The target was sulfopyruvate decarboxylase subunit beta from Methanothermobacter thermautotrophicus.

Target sequence: MMLERIEAIERITGVLEDELVICNLGFPSRELYSIRDSPRHFYMLGSMGMASSIGLGLALSQERRVVVLDGDGSILMNLGGLVTAAAQSPGNLIIVLLDNRCYATTGSQCTYADVIDLGAVAESMGFNVIRFADDLNFEQALAMDGPVFAHVPVKPGNADVPVIDLDAEEIIERFIKEVRGATED

Starting minibinder: RTLPERFLAKALELGNLSTELARLKRQYVESGGDPEIGKQIFETNHQIEEVGMQLIQMYIDGKPPKKQAAELFIVALAAFVGPKRAERTYRES

Modelled complex:
Amino acid sequence: MMLERIEAIERITGVLEDELVICNLGFPSRELYSIRDSPRHFYMLGSMGMASSIGLGLALSQERRVVVLDGDGSILMNLGGLVTAAAQSPGNLIIVLLDNRCYATTGSQCTYADVIDLGAVAESMGFNVIRFADDLNFEQALAMDGPVFAHVPVKPGNADVPVIDLDAEEIIERFIKEVRGATED
Amino acid sequence: RTLPERFLAKALELGNLSTELARLKRQYVESGGDPEIGKQIFETNHQIEEVGMQLIQMYIDGKPPKKQAAELFIVALAAFVGPKRAERTYRES
Repeated sequence: MMLERIEAIERITGVLEDELVICNLGFPSRELYSIRDSPRHFYMLGSMGMASSIGLGLALSQERRVVVLDGDGSILMNLGGLVTAAAQSPGNLIIVLLDNRCYATTGSQCTYADVIDLGAVAESMGFNVIRFADDLNFEQALAMDGPVFAHVPVKPGNADVPVIDLDAEEIIERFIKEVRGATED
Repeated sequence: RTLPERFLAKALELGNLSTELARLKRQYVESGGDPEIGKQIFETNHQIEEVGMQLIQMYIDGKPPKKQAAELFIVALAAFVGPKRAERTYRES
């Protein structure tokens, strides 16, 4: 059974320990916040298309693993960022596509008859690709060499969750402390 | 100019664009979804993407030590709040 986006986010982040998480703007960030909040989470602020690029910048600038929770619209707005990420080949980067375009095709499996296969695009760029079905065992992605592109099909729609009760200054201040902690070693 | 000085200048561009984007998004909601404001939002978001990739390319080209790279990237993150936060973060690093 294909997961709701909030359920996928819960399973993904539930197995993380010290990873830095960049989460796509809007409802995905609100969903992550409602499941669990952490100073290691960067909830995207205002712009679309930058989650994967911020993830790349972090992966290049410090050693801790970076997990980007992104959407198909955001990735499509900035495919050049993926090209650069693949070319730099950082071992500590995982880009997760929470793909809501698969729901209308066949159960939990995406057929790509009516949509571009972003996993295939990422693979052609040089990412190590993993495709999840209805059993989301994210430890499998954590065991792969980066850069990883993890395709996660999800149902369309948003969970009924409140807006994030942190302002931009709080999000940035907490996250900066975490990034600095990651470089001290 | 040094790499950190060039980086700060570009991060301030990012900060100004982020502030403009926030203003445009407020105007879009207030107008009930004016498509001309929607077009400006799309264009400003594209400029943010370009500037963001330029900042990353500066790391790639400049090859700073990891610790310096982290502090520079922190300034870029702060730029998403605005140019004053980016500048304050730079001076504190």

All structures and binding changes were computed, not measured.

The first candidate was p.Met53Ser + p.Ala69Gln. Binder Met53 had rested against target Gly81 and Thr84, and Ala69 against target Ser61. Predictions suggested that these substitutions would leave binding about the same. Binder Ser53 only grazed the target, while Gln69 kept the old contact, so methionine's packing seemed dispensable. The starting design remained the baseline.

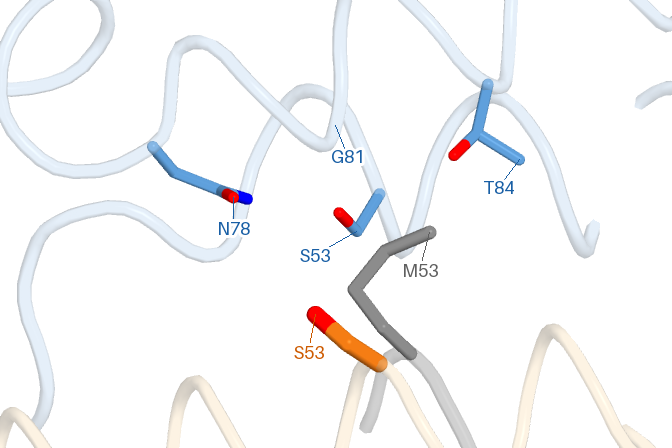
Binder p.Met53Ser (old side chain gray, new orange) with target Ser53, Asn78, Gly81 and Thr84 (blue). Only one of the repeated predictions is pictured each time, with dashes for its possible hydrogen bonds; the discussion ignores those that don't recur across predictions.

Next came p.Asn45Gln + p.Met53Glu + p.Arg85Tyr. Besides Met53, this replaced Asn45, hydrogen-bonded to the target's Met48 backbone, and Arg85, salt-bridged to target Glu169. With these in place, the modelled target was engaged about as well as before. Both links disappeared, perhaps offset by hydrogen bonds from Glu53 to target Thr84 and Tyr85 to target Glu173.

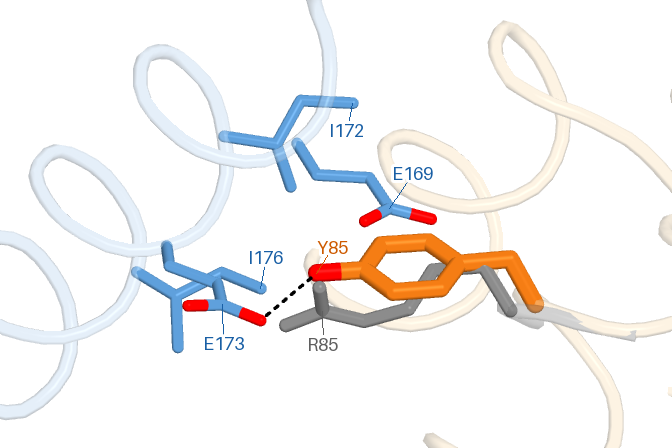
Binder p.Arg85Tyr with target Glu169, Ile172 and Glu173.

In p.Met53Glu + p.Phe73Met, the outgoing phenylalanine had lain against target Ile54, Gly57 and Leu58. When this pair went in, predicted affinity rose, making it the baseline. Glu53 hydrogen-bonded to target Ser53 and Asn78, while Met73 still met target Ile54 and Gly57. Flexible methionine may have fitted this helix better than a rigid ring, though neither substitution was tested alone.

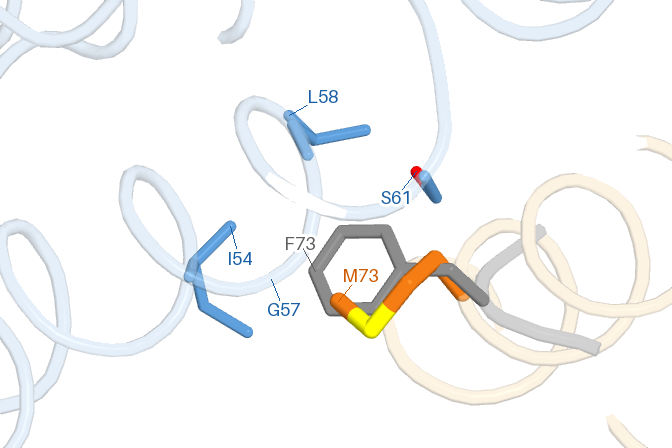
Binder p.Phe73Met with target Ile54, Gly57 and Leu58.

The candidate p.Glu53Thr + p.Ile56Leu + p.Arg85Lys replaced that glutamate, the salt-bridging arginine and an isoleucine touching target Ser53. In silico, its affinity was on par with the baseline. Thr53 lost the hydrogen bonds, but Leu56 reached the target's own Leu56 and Lys85 paired with target Glu173, possibly compensating.

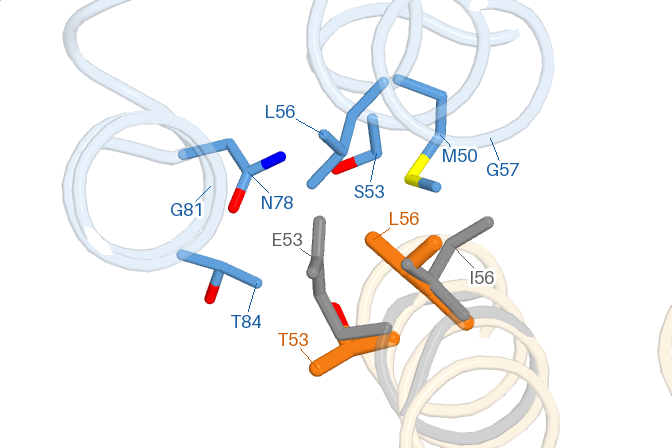
Binder p.Glu53Thr + p.Ile56Leu with target Ser53, Leu56 and Asn78.

With p.Lys25Thr + p.Glu53Thr, the glutamate was exchanged alongside a lysine that had hydrogen-bonded to the target's Gly46 backbone. This variant was predicted to engage less strongly than the baseline. Thr53 only brushed the target and Thr25 made no lasting contact, probably being too short to reach the loop.

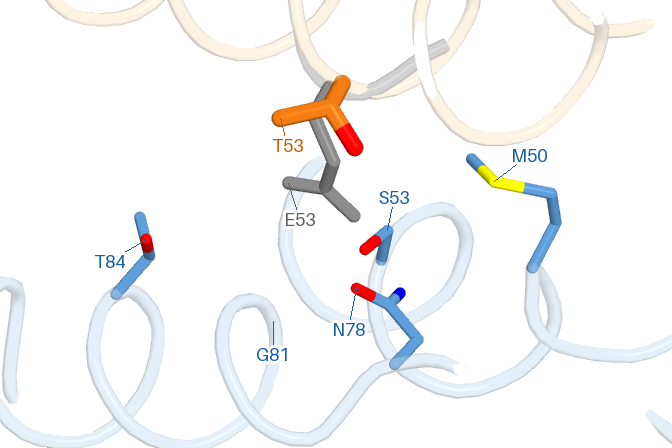
Binder p.Glu53Thr with target Met50, Ser53 and Asn78.

Before p.Ala70Ser + p.Ile74Pro + p.Tyr90Phe, Ala70 had skimmed the target, Ile74 had nestled against target Ile176, Val179 and Arg180, and Tyr90 had lacked a steady partner. Where these substitutions were made, predicted affinity fell steeply. No reliable bound structure emerged, so contacts could not explain it. Proline can distort helices, but its role was not isolated.

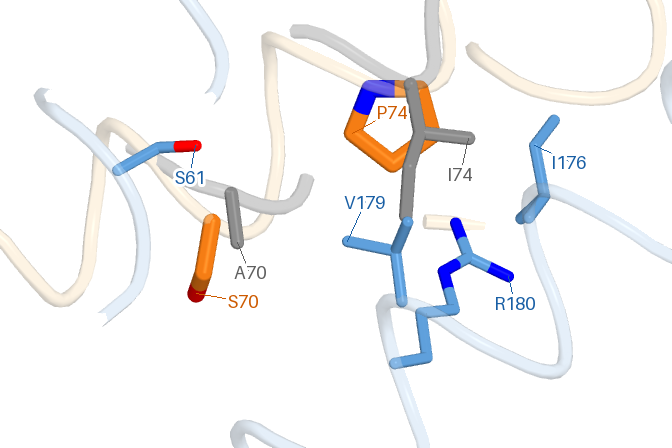
Binder p.Ala70Ser + p.Ile74Pro with target Ile176, Val179 and Arg180.

The pair p.Lys25His + p.Glu53Thr again replaced the hydrogen-bonding lysine and glutamate. If it were made, the calculations indicated, binding would be essentially untouched. His25 preserved the bond to target Gly46. Since only position 25 distinguished this candidate from the double threonine, reaching that backbone probably mattered.

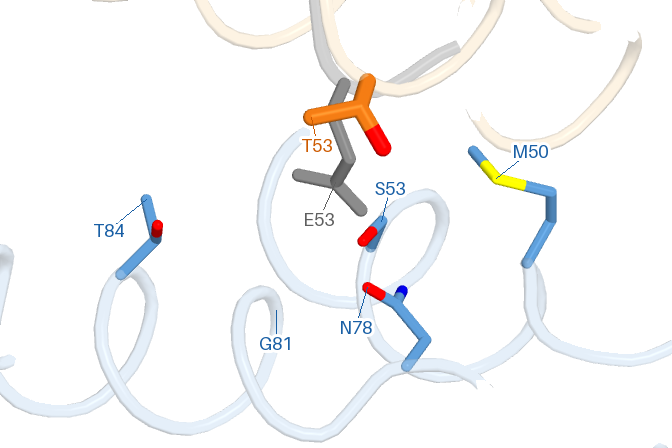
Binder p.Glu53Thr beside target Met50, Ser53 and Asn78.

In p.Glu49Ile + p.Ala70Ser + p.Ile74Pro, the serine and proline returned, and Glu49, previously against target Met50 and Met77, was replaced. With these in place, predicted engagement roughly matched the baseline. Ile49 contacted target Gly49, Met77 and Asn78, and Pro74 met target Ile176 and Arg180. Proline was thus tolerable here: Ile49 may have compensated, or Phe90 may have contributed to the earlier drop.

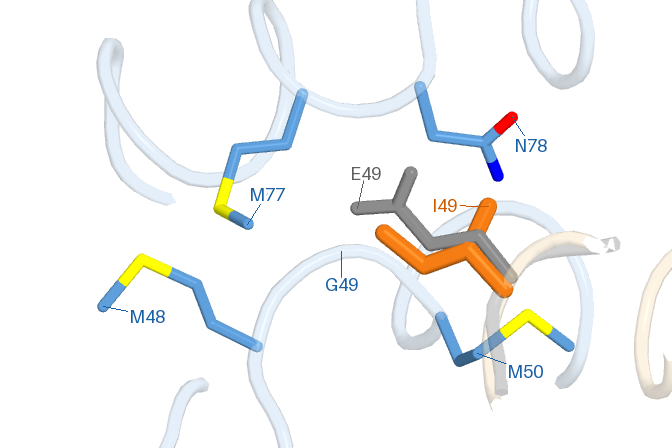
Binder p.Glu49Ile with target Gly49, Met77 and Asn78.

Then p.Glu53Gln + p.Met73Phe neutralized the glutamate and restored the ring where methionine had touched target Ile54 and Gly57. When both went in, computed affinity fell. Gln53 hydrogen-bonded to target Ser53 and Thr84, and Phe73 regained target Leu58. The contacts offered no clear explanation, although the result fitted a preference for Met73.

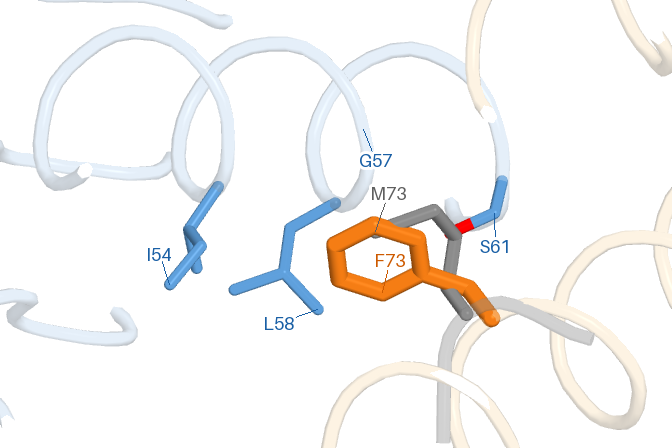
Binder p.Met73Phe with target Ile54, Gly57 and Leu58.

In p.Tyr59Val + p.Arg85Tyr, Tyr59 had hydrogen-bonded to the target backbone at Leu60 and Ser61, and Arg85 had paired with target Glu169. In silico, affinity improved slightly, and this became the baseline. Val59 had no stable contact, whereas Tyr85 leaned on target Glu169 and Ile172 and hydrogen-bonded to Glu173. A ring bearing a hydroxyl plausibly suited that partly greasy, partly acidic patch, though either substitution could have been responsible.

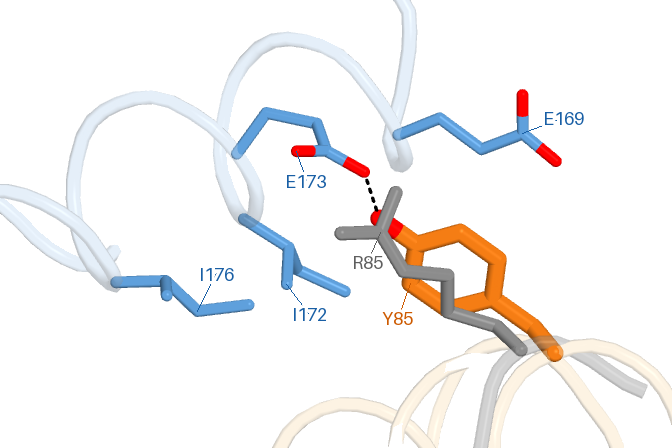
Binder p.Arg85Tyr beside target Glu169, Ile172 and Glu173.

The candidate p.Asn45Val + p.Ile48Gln altered residues touching target Ser47, with Asn45 also bonded to the target's Met48 backbone. It engaged less strongly than the baseline in the prediction. Gln48 hydrogen-bonded to target Ser47, but Val45 offered only packing. Position 45 may have needed polarity more than that particular bond, which glutamine had also lost.

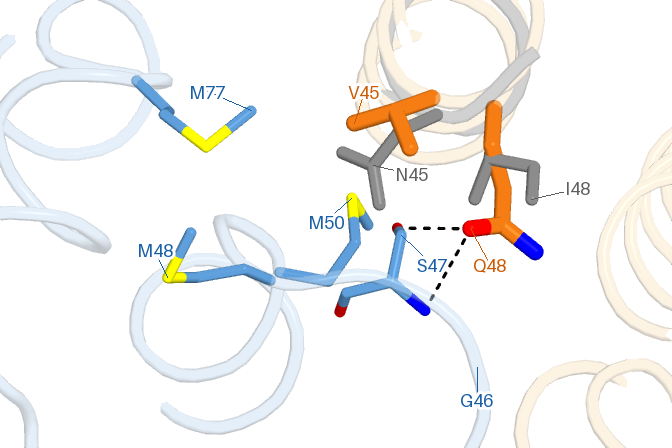
Binder p.Asn45Val + p.Ile48Gln with target Ser47, Met48 and Met77.

For p.Ile48Asn + p.Val81Lys, the old side chains had touched target Ser47 and Ala168, respectively. Where both were replaced, modelled affinity was preserved. Asn48 hydrogen-bonded to target Ser47 and Lys81 lay against target Glu169, suggesting that both sites accepted polar groups without net benefit.

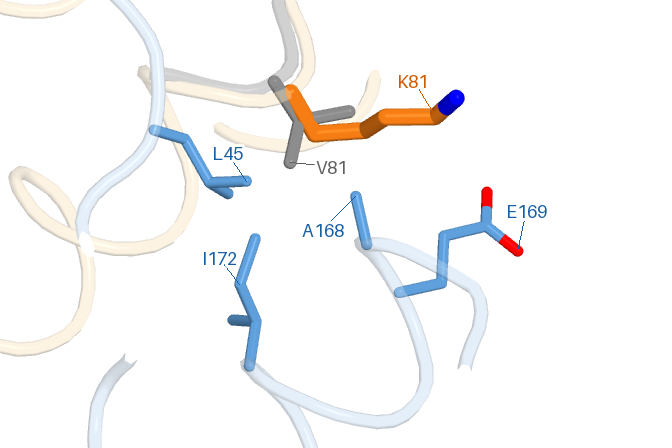
Binder p.Val81Lys with target Ala168, Glu169 and Ile172.

Next, p.Lys25Asn + p.Asn45Met + p.Ile60Thr replaced the partners of the target's Gly46 and Met48 backbones, plus an isoleucine against target Leu60 and Gln88. When these went in, expected affinity fell. Thr60 stayed in contact, but Asn25 lost its hold and Met45 scarcely met the loop. A looser grip there was the likely cause.

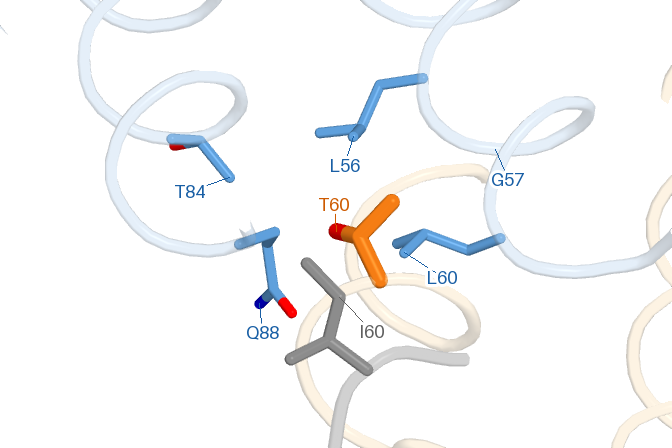
Binder p.Ile60Thr with target Leu56, Leu60 and Gln88.

In p.Gln57Ser + p.Glu71Trp, Gln57 had grazed target Thr84 and Glu71 had formed a salt bridge with target Arg180. In silico, affinity declined relative to the baseline. Neither new residue held on to the target, and the lost charge pair was the more plausible cost.

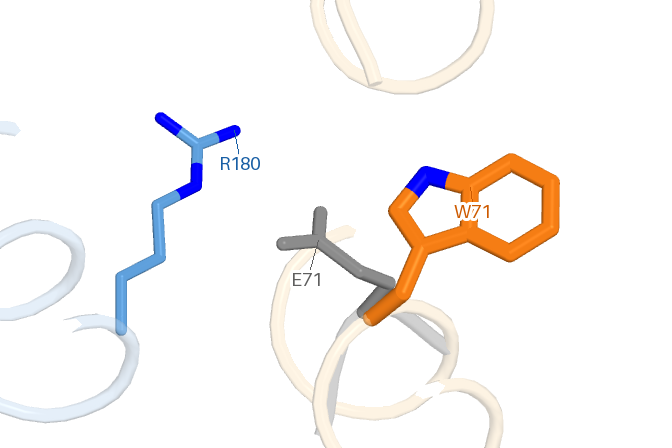
Binder p.Glu71Trp with target Arg180.

Before p.Ala22Phe + p.Glu49Ile + p.Ile74Leu, Ala22 had made no steady contact, Glu49 had touched target Met50 and Met77, and Ile74 had met target Ile176, Val179 and Arg180. The variant was predicted to engage slightly more strongly and became the baseline. Phe22 reached target Leu45 and Gly46, Ile49 added target Gly49 and Asn78, and Leu74 retained target Ile176 and Val179. Broader nonpolar packing probably helped, though the credit could not be divided.

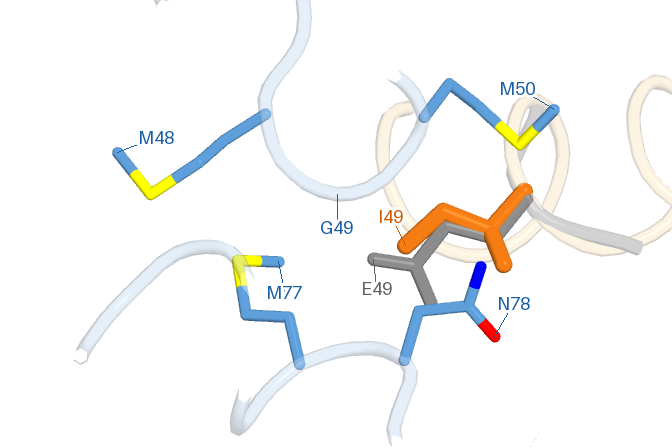
Binder p.Glu49Ile with target Gly49, Met50, Met77 and Asn78.

That candidate was the best overall, with predicted binding far better than the start's. It carried p.Ala22Phe + p.Glu49Ile + p.Met53Glu + p.Tyr59Val + p.Phe73Met + p.Ile74Leu + p.Arg85Tyr.

Final sequence: RTLPERFLAKALELGNLSTELFRLKRQYVESGGDPEIGKQIFETNHQIIEVGEQLIQMVIDGKPPKKQAAELMLVALAAFVGPKYAERTYRES

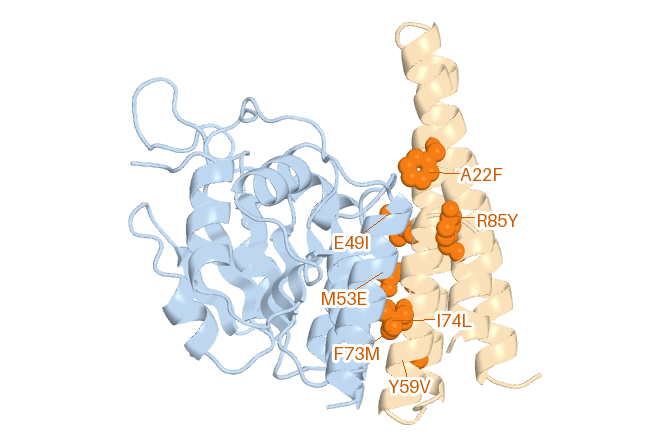
The final complex, with the target pale blue, the binder pale orange and substituted side chains as orange spheres.

Overall, the predictions favored a nonpolar binder face, with Met73, Leu74 and the unchanged Leu77 and Phe80 covering the target helices around Ile54 and Ile176. Along the target's Gly46 to Met48 loop, they favored a hydrogen-bond donor with sufficient reach at binder position 25 (lysine or histidine) and an amide at 45. They also favored keeping Glu71 opposite target Arg180. Nonpolar Phe22 and Ile49 and hydrogen-bonding Glu53 and Tyr85 were, like Met73, supported only in combinations, while positions 48, 59 and 81 tolerated some change. The combinations to avoid shortened residue 25, made 45 nonpolar, removed the charge at 71, restored Phe73 alongside Gln53, or joined Pro74 with Ser70 and Phe90.